The target was the FCP1 homology domain of TIM50, a subunit of the mitochondrial inner membrane import translocase, from the fungus Gibberella zeae. Its site combined helices, strands and loops, with charged residues beside a hydrophobic patch.

Target sequence: TFERPYTLCLSLDDLLIHSEWTREHGWRIAKRPGVDYFIRYLSQYYELVLFTTTPYATGEPVMRKLDPFRLILWPLYREATKFEDGEIVKDLSYLNRDLSKVIIIDTKAKHVRNQPDNAIILDPWKGDKDDKNLVNLIPFLEYI

The starting antibody Fv: VH: QVQLVQSGGGVVQPGRSLKLSCLASGYDFTYYAMNWVKQRPGRGLEWIGRILTESGGTHYNQDFKDRFTISRDKSKNTLYLQMNSLRPEDTAVYYCARIFNIALSDWGQGTLVTVSS VL: DIQMTQSPSTLSASVGDRVTITCKASENVRLRLSWYQQKPGKAPKLLIYGIAFLQTGVPSRFSGSGSGTDFTLTISSLQPDDFATYYCGQTASLPRTFGQGTKVEVK

The predicted pose of the binder on its target:
Amino acid sequence: TFERPYTLCLSLDDLLIHSEWTREHGWRIAKRPGVDYFIRYLSQYYELVLFTTTPYATGEPVMRKLDPFRLILWPLYREATKFEDGEIVKDLSYLNRDLSKVIIIDTKAKHVRNQPDNAIILDPWKGDKDDKNLVNLIPFLEYI
Amino acid sequence: QVQLVQSGGGVVQPGRSLKLSCLASGYDFTYYAMNWVKQRPGRGLEWIGRILTESGGTHYNQDFKDRFTISRDKSKNTLYLQMNSLRPEDTAVYYCARIFNIALSDWGQGTLVTVSS
Amino acid sequence: DIQMTQSPSTLSASVGDRVTITCKASENVRLRLSWYQQKPGKAPKLLIYGIAFLQTGVPSRFSGSGSGTDFTLTISSLQPDDFATYYCGQTASLPRTFGQGTKVEVK
């Protein structure tokens, strides 16, 4: 029988990139140190899913540059999120996956509150170019 | 600082009921599942069940589902365990625990329940 | 239900020893394996989550390893504060389950 791969869901803003408004250049997007390697390496171990609160129109151009080889095969934007009690929820029940095989990494617990058992919550990345926290996750995520 | 402060234990006779409380502070209570864990004297840890604090949805270990009920009060940041028809084998320390980052990361201090005739 | 089996049940050791405790799951628990320390009269304390992630405030002499169904907690150089009972636990499925515990006691 066909067996489904294990699934790693990733947020976008303040996990993989950081966006800033500047007076001189408008919105600027920085890539988190090590993000290209992170995506490339973990795509060998996981079905990678993007699950972001960023709207499709804004997020899709960002993802074309960030992930040009489409290693994140399933990009889910704001239009795929659920709205409950005035707040966005990334509801994993809609993934059609065995949730015992799903992990979501996010920076805001409120977005993943419908399945808190599946969430790893990290501090938001705010543009520190010396950050090593994304790359330091890789050895632990290899334990699939 | 996450704190889970437990109360409500004591000595009771078999057949009676008891309701345990676990007051949470230091985090957004409705964003995380809460669990109850039983530990008999000198024994290991036994999971009783958990509640999704936002929705109220529960899941129980089958050994407890007929007599024990987990609930919460979102406005008081408080988790409850209602224990009915208590038996001597229910004598144990009961812990509340919060799941965070796929583990039971924060635990209350424990509440002793003694059921004796 | 996923059964968790620890070995040994009791371990006698001296300060400075390298201590290894193993945990075997009856099914693949993937990343959702944790280790807890418990001293008499106290609540369990999380040491390791996600097989090998060290919880904040836990000394670096503690480490975790393994995959799938076979996991190991290692204390590289046992300290007096480390005499305690250790449990593995899984959150991969409901009901959540724990190993029976390993008591580390002074030799």

Numbering runs sequentially along each chain, and binder residues are labelled VH or VL. All structures and effects on binding were computed, not measured.

At the start, VH R50 and VL R96 formed salt bridges with target D117. CDR-H3 lay against target I120 and I121, while CDR-L1 and CDR-L2 covered target F140.

In the first step, adding VH N101Y and VL F53V was predicted to make binding far weaker. VH N101, in CDR-H3, had touched target I120 and hydrogen bonded to the I121 backbone, while VL F53 had rested on target L137 and F140. The variant had no reliable pose, so the cause was unclear, and the starting design stayed.

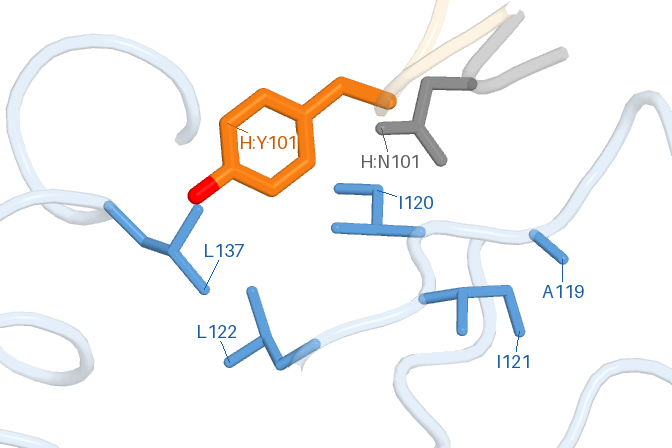
VH N101Y near target I120, I121 and L137, with the old side chain gray, the new one orange and the target blue. Here and below, any dashes link polar atoms that lie close in one sampled model; a bond that most other predictions lack is treated as absent in the text.

Predicted affinity after VH L52I and I99F stood far above that of the starting design. In CDR-H2, VH I52 kept the contact with target P116. In CDR-H3, VH F99 reached P116 as well as D117, plausibly because a flat ring packs well against proline. VH E54 also gained a salt bridge to target R113. The pair became the best design so far.

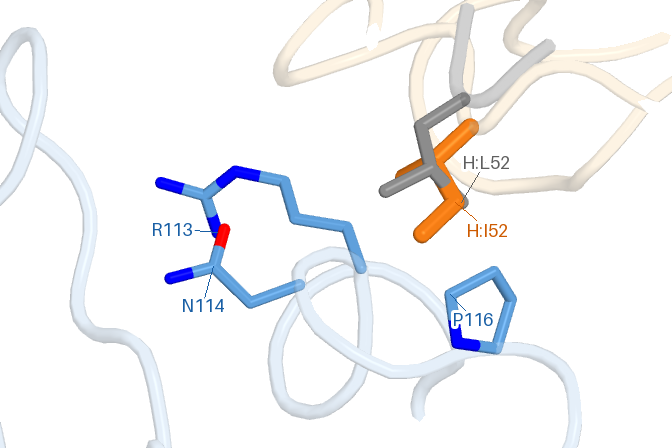
VH L52I beside target R113, N114 and P116.

Next came VH Y32E, VH E54D and VL L31P, which hurt modelled binding badly. VH D54 still paired with target R113, and VL P31 settled against target I103 and F140, which leucine had only grazed. But VH position 32, in CDR-H1, lost its packing on target A109, and neighbouring VL residues lost contacts with target Y6, F140 and Y143. Proline may have distorted CDR-L1. All three were dropped.

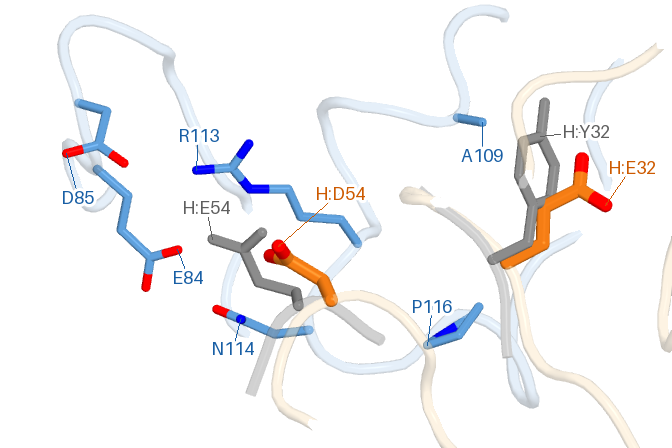
VH E54D and Y32E among target E84, D85, A109, R113 and P116.

VH Y32R with VL R96N was a probable large impairment and was discarded. No dependable pose emerged. The pair removed both the ring on target A109 and a CDR-L3 salt bridge to target D117, and either loss could have mattered.

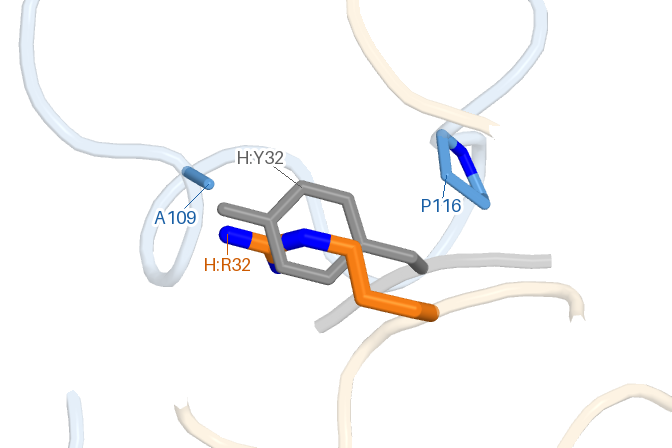
VH Y32R near target A109 and P116.

The mutant carrying VH F99Y, VH N101D and VL R30L had sharply diminished predicted binding and was set aside. It altered the ring on target P116 and D117, the hydrogen bond partner of the target I121 backbone, and a CDR-L1 arginine that had bonded to target Y6 and I144. Without a trustworthy pose, the damage could not be located.

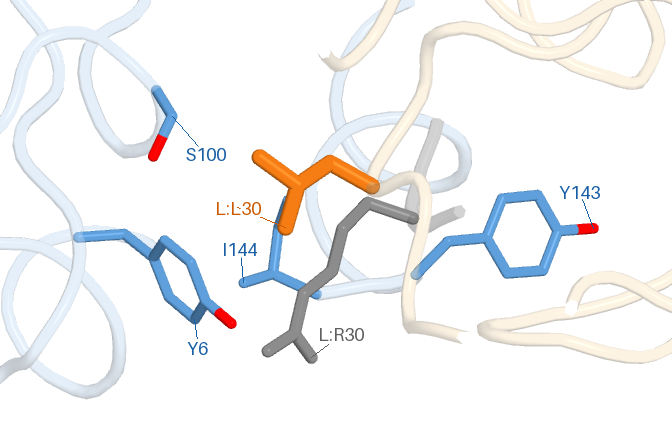
VL R30L near target Y6, S100, Y143 and I144.

Adding VH Y31D, VH I102L and VL L31M was expected to make binding tighter. In CDR-H1, VH D31 gave up target R113 but stayed against A109 and K110, where a negative charge may suit the lysine. VH L102, in CDR-H3, turned glancing contacts into packing on target I103, I120 and F140, and VL M31 did likewise on F140 and L141. Better filling of this hydrophobic patch probably outweighed a lost hydrogen bond from VL R30 to target Y6. All three were carried forward.

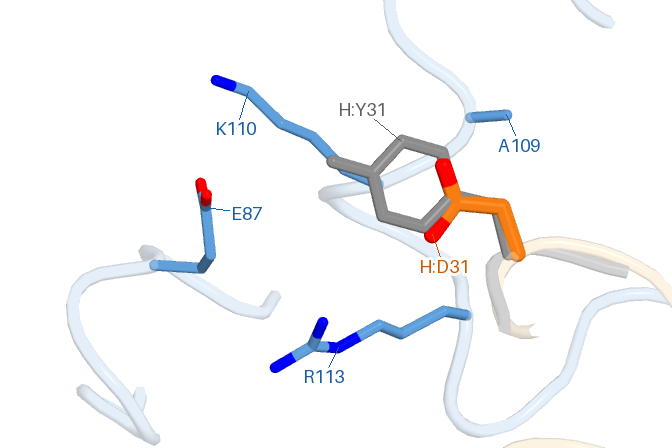
VH Y31D beside target A109, K110 and R113.

Computed affinity after VH D31Y, E54S and F100Y stood about level with the best design so far. The restored VH Y31 regained target R113. VH S54 removed a negative charge near target E84 and D85 and hydrogen bonded to the R113 backbone, while VH Y100 lay on target I121 as phenylalanine had. These sensible-looking contacts brought no net gain, and none of the mutations was kept.

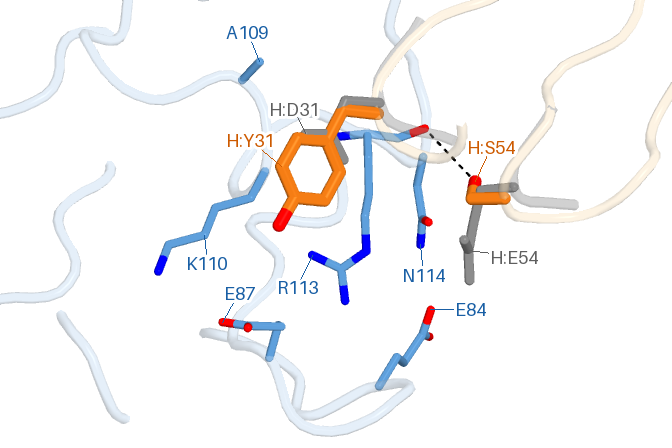
VH D31Y and E54S near target E84, A109, K110 and R113.

The following step tested VL M31V and I51Y, which hurt predicted binding. The shorter VL V31 held target F140 but lost L141, and VL Y51, in CDR-L2, touched F140 instead of Y143. VH L102 also lost target I103. Thinner coverage of the hydrophobic patch was a likely cause, and the pair was dropped.

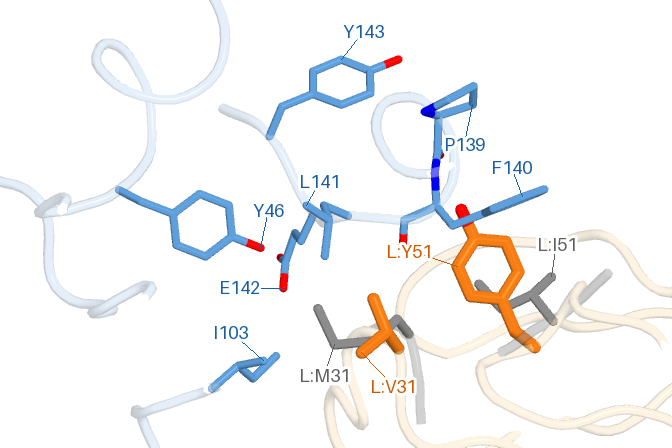
VL M31V and I51Y around target I103, F140, L141 and Y143.

VH T30F, A33N and N101G together were a probable severe impairment and were not retained. In CDR-H1, VH T30 had brushed target R113 and VH A33 had sat against target P116. Larger residues might have crowded those spots, and glycine might have loosened CDR-H3, but the model found no convincing pose.

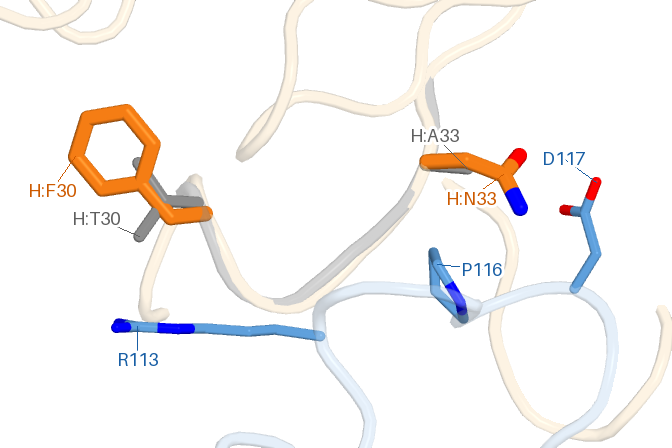
VH A33N and T30F, laid onto the earlier design's pose, near target R113, P116 and D117.

The mutant with VH A33S and VL A52I showed enhanced predicted binding. VH S33 traded packing on target P116 for a hydrogen bond to D117, a natural job for a small hydroxyl. In CDR-L2, VL I52 reached target F140 and Y143, where alanine had made no lasting contact. VL M31 left target L141 but gained I103 and a backbone hydrogen bond with Y143, while VH F99 slipped off P116. Either mutation could have driven the gain, and both joined the best design so far.

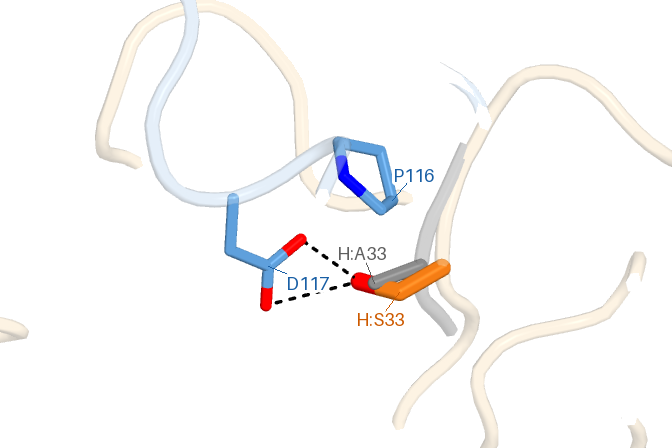
VH A33S beside target P116 and D117.

Adding VL R32E and F53L was predicted to make little difference. In CDR-L1, VL E32 lost the hydrogen bond to the target D117 backbone, and VL L53 kept target F140 but not L137. VH L102 lost target I103 too. The contacts did not explain why these losses cost so little. Neither mutation was adopted.

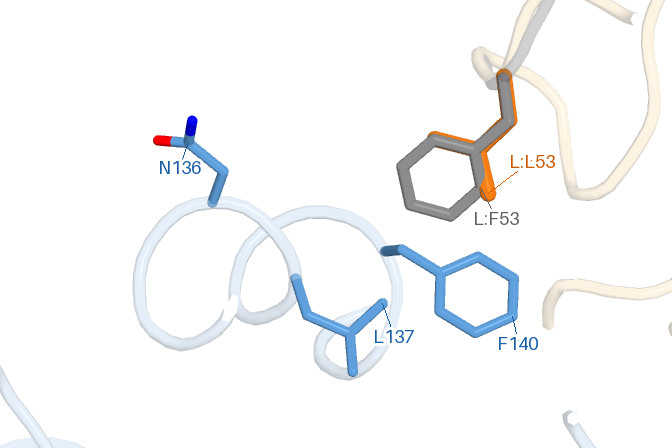
VL F53L near target N136, L137 and F140.

Modelled affinity after VH F99V, VH L102T and VL G50E stood far below the best design so far. VH V99 still touched target D117, but the smaller, polar VH T102 abandoned target I103, I120 and F140. VL E50, in CDR-L2, put a charge against F140, which the glycine had hardly met, and CDR-L1 lost hydrogen bonds to the target backbone. The hydrophobic patch probably suited neither polar newcomer, and the set was dropped.

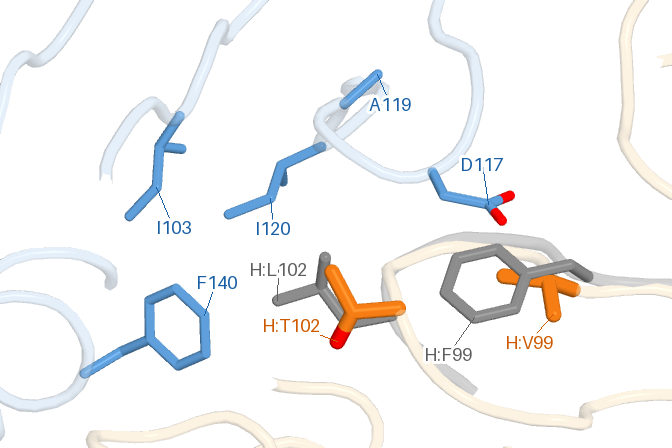
VH L102T and F99V among target I103, D117, I120 and F140.

VH L102Y and VL R32K were evaluated next and hurt computed binding. VH Y102 kept target I120 and F140 and bonded to the N118 backbone, but lost I103. VL K32 lost the bond to the target D117 backbone, and VL M31 lost I103 and its backbone bond with Y143. Since VL R32 had seemed dispensable earlier, the bulky tyrosine was the likelier cause, though it was not tested alone. Both were dropped.

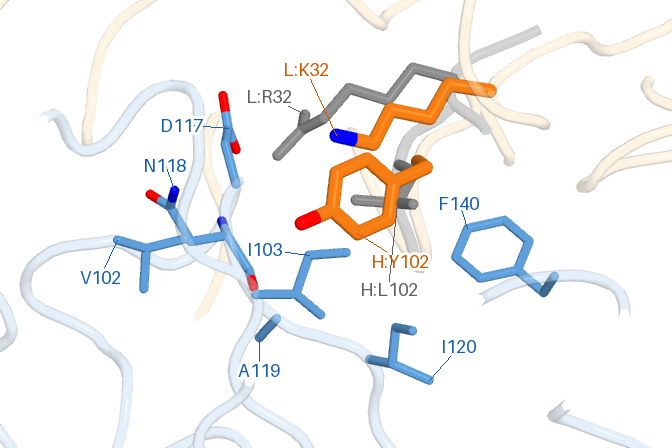
VH L102Y and VL R32K near target I103, D117, N118, I120 and F140.

VH D31L with E54D was a probable wash. VH L31 added target R113 to its contacts with A109 and K110. VH D54 gained a salt bridge to R113 and a hydrogen bond to target N114, but remained near the acidic E84 and D85, which may have offset the benefit. The pair was not kept.

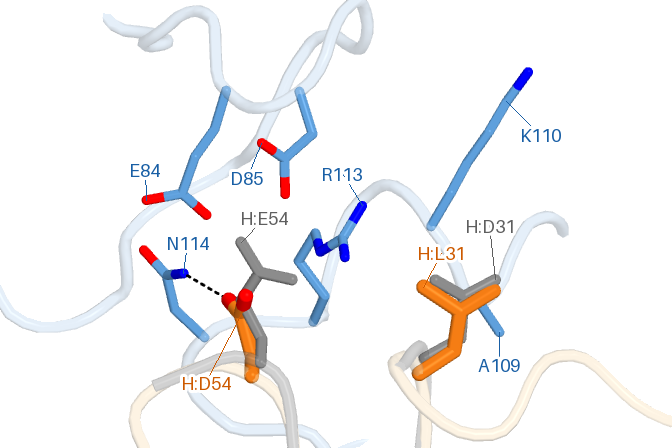
VH E54D and D31L near target E84, D85, K110, R113 and N114.

The best design overall carried VH Y31D, A33S, L52I, I99F and I102L, plus VL L31M and A52I. It had a confidently modelled interface and was predicted to bind far better than the start.

Final sequence: VH: QVQLVQSGGGVVQPGRSLKLSCLASGYDFTDYSMNWVKQRPGRGLEWIGRIITESGGTHYNQDFKDRFTISRDKSKNTLYLQMNSLRPEDTAVYYCARFFNLALSDWGQGTLVTVSS VL: DIQMTQSPSTLSASVGDRVTITCKASENVRMRLSWYQQKPGKAPKLLIYGIIFLQTGVPSRFSGSGSGTDFTLTISSLQPDDFATYYCGQTASLPRTFGQGTKVEVK

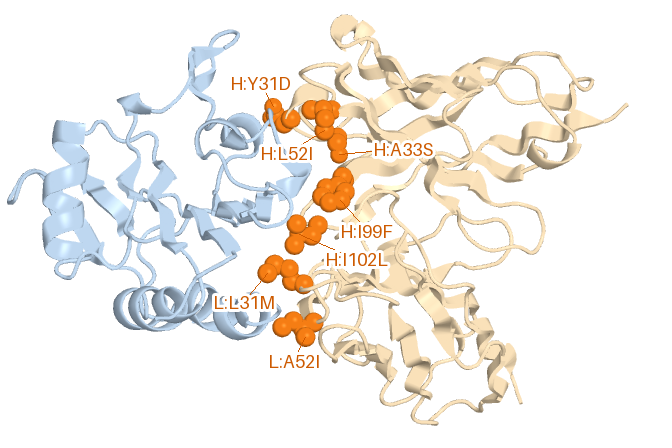
The final complex, with the target pale blue, the binder pale orange and side chains that differ from the start as orange spheres.

For this target, the predictions favor covering its I103, I120, F140 and Y143 with medium-sized nonpolar side chains: leucine at VH 102, methionine at VL 31 and isoleucine at VL 51 and 52. Around target P116 and D117, they favor isoleucine at VH 52, phenylalanine at VH 99, serine at VH 33, and the arginines at VH 50 and VL 96. VH 31 and 54 appeared tolerant, and extra contacts with target R113 there were no guarantee of improvement.

The predictions argue against putting polar or oversized residues into the hydrophobic patch, and against replacing VH Y32 or N101, since every variant that changed either fared far worse. Because mutations always came in groups, each of these preferences remains an inference.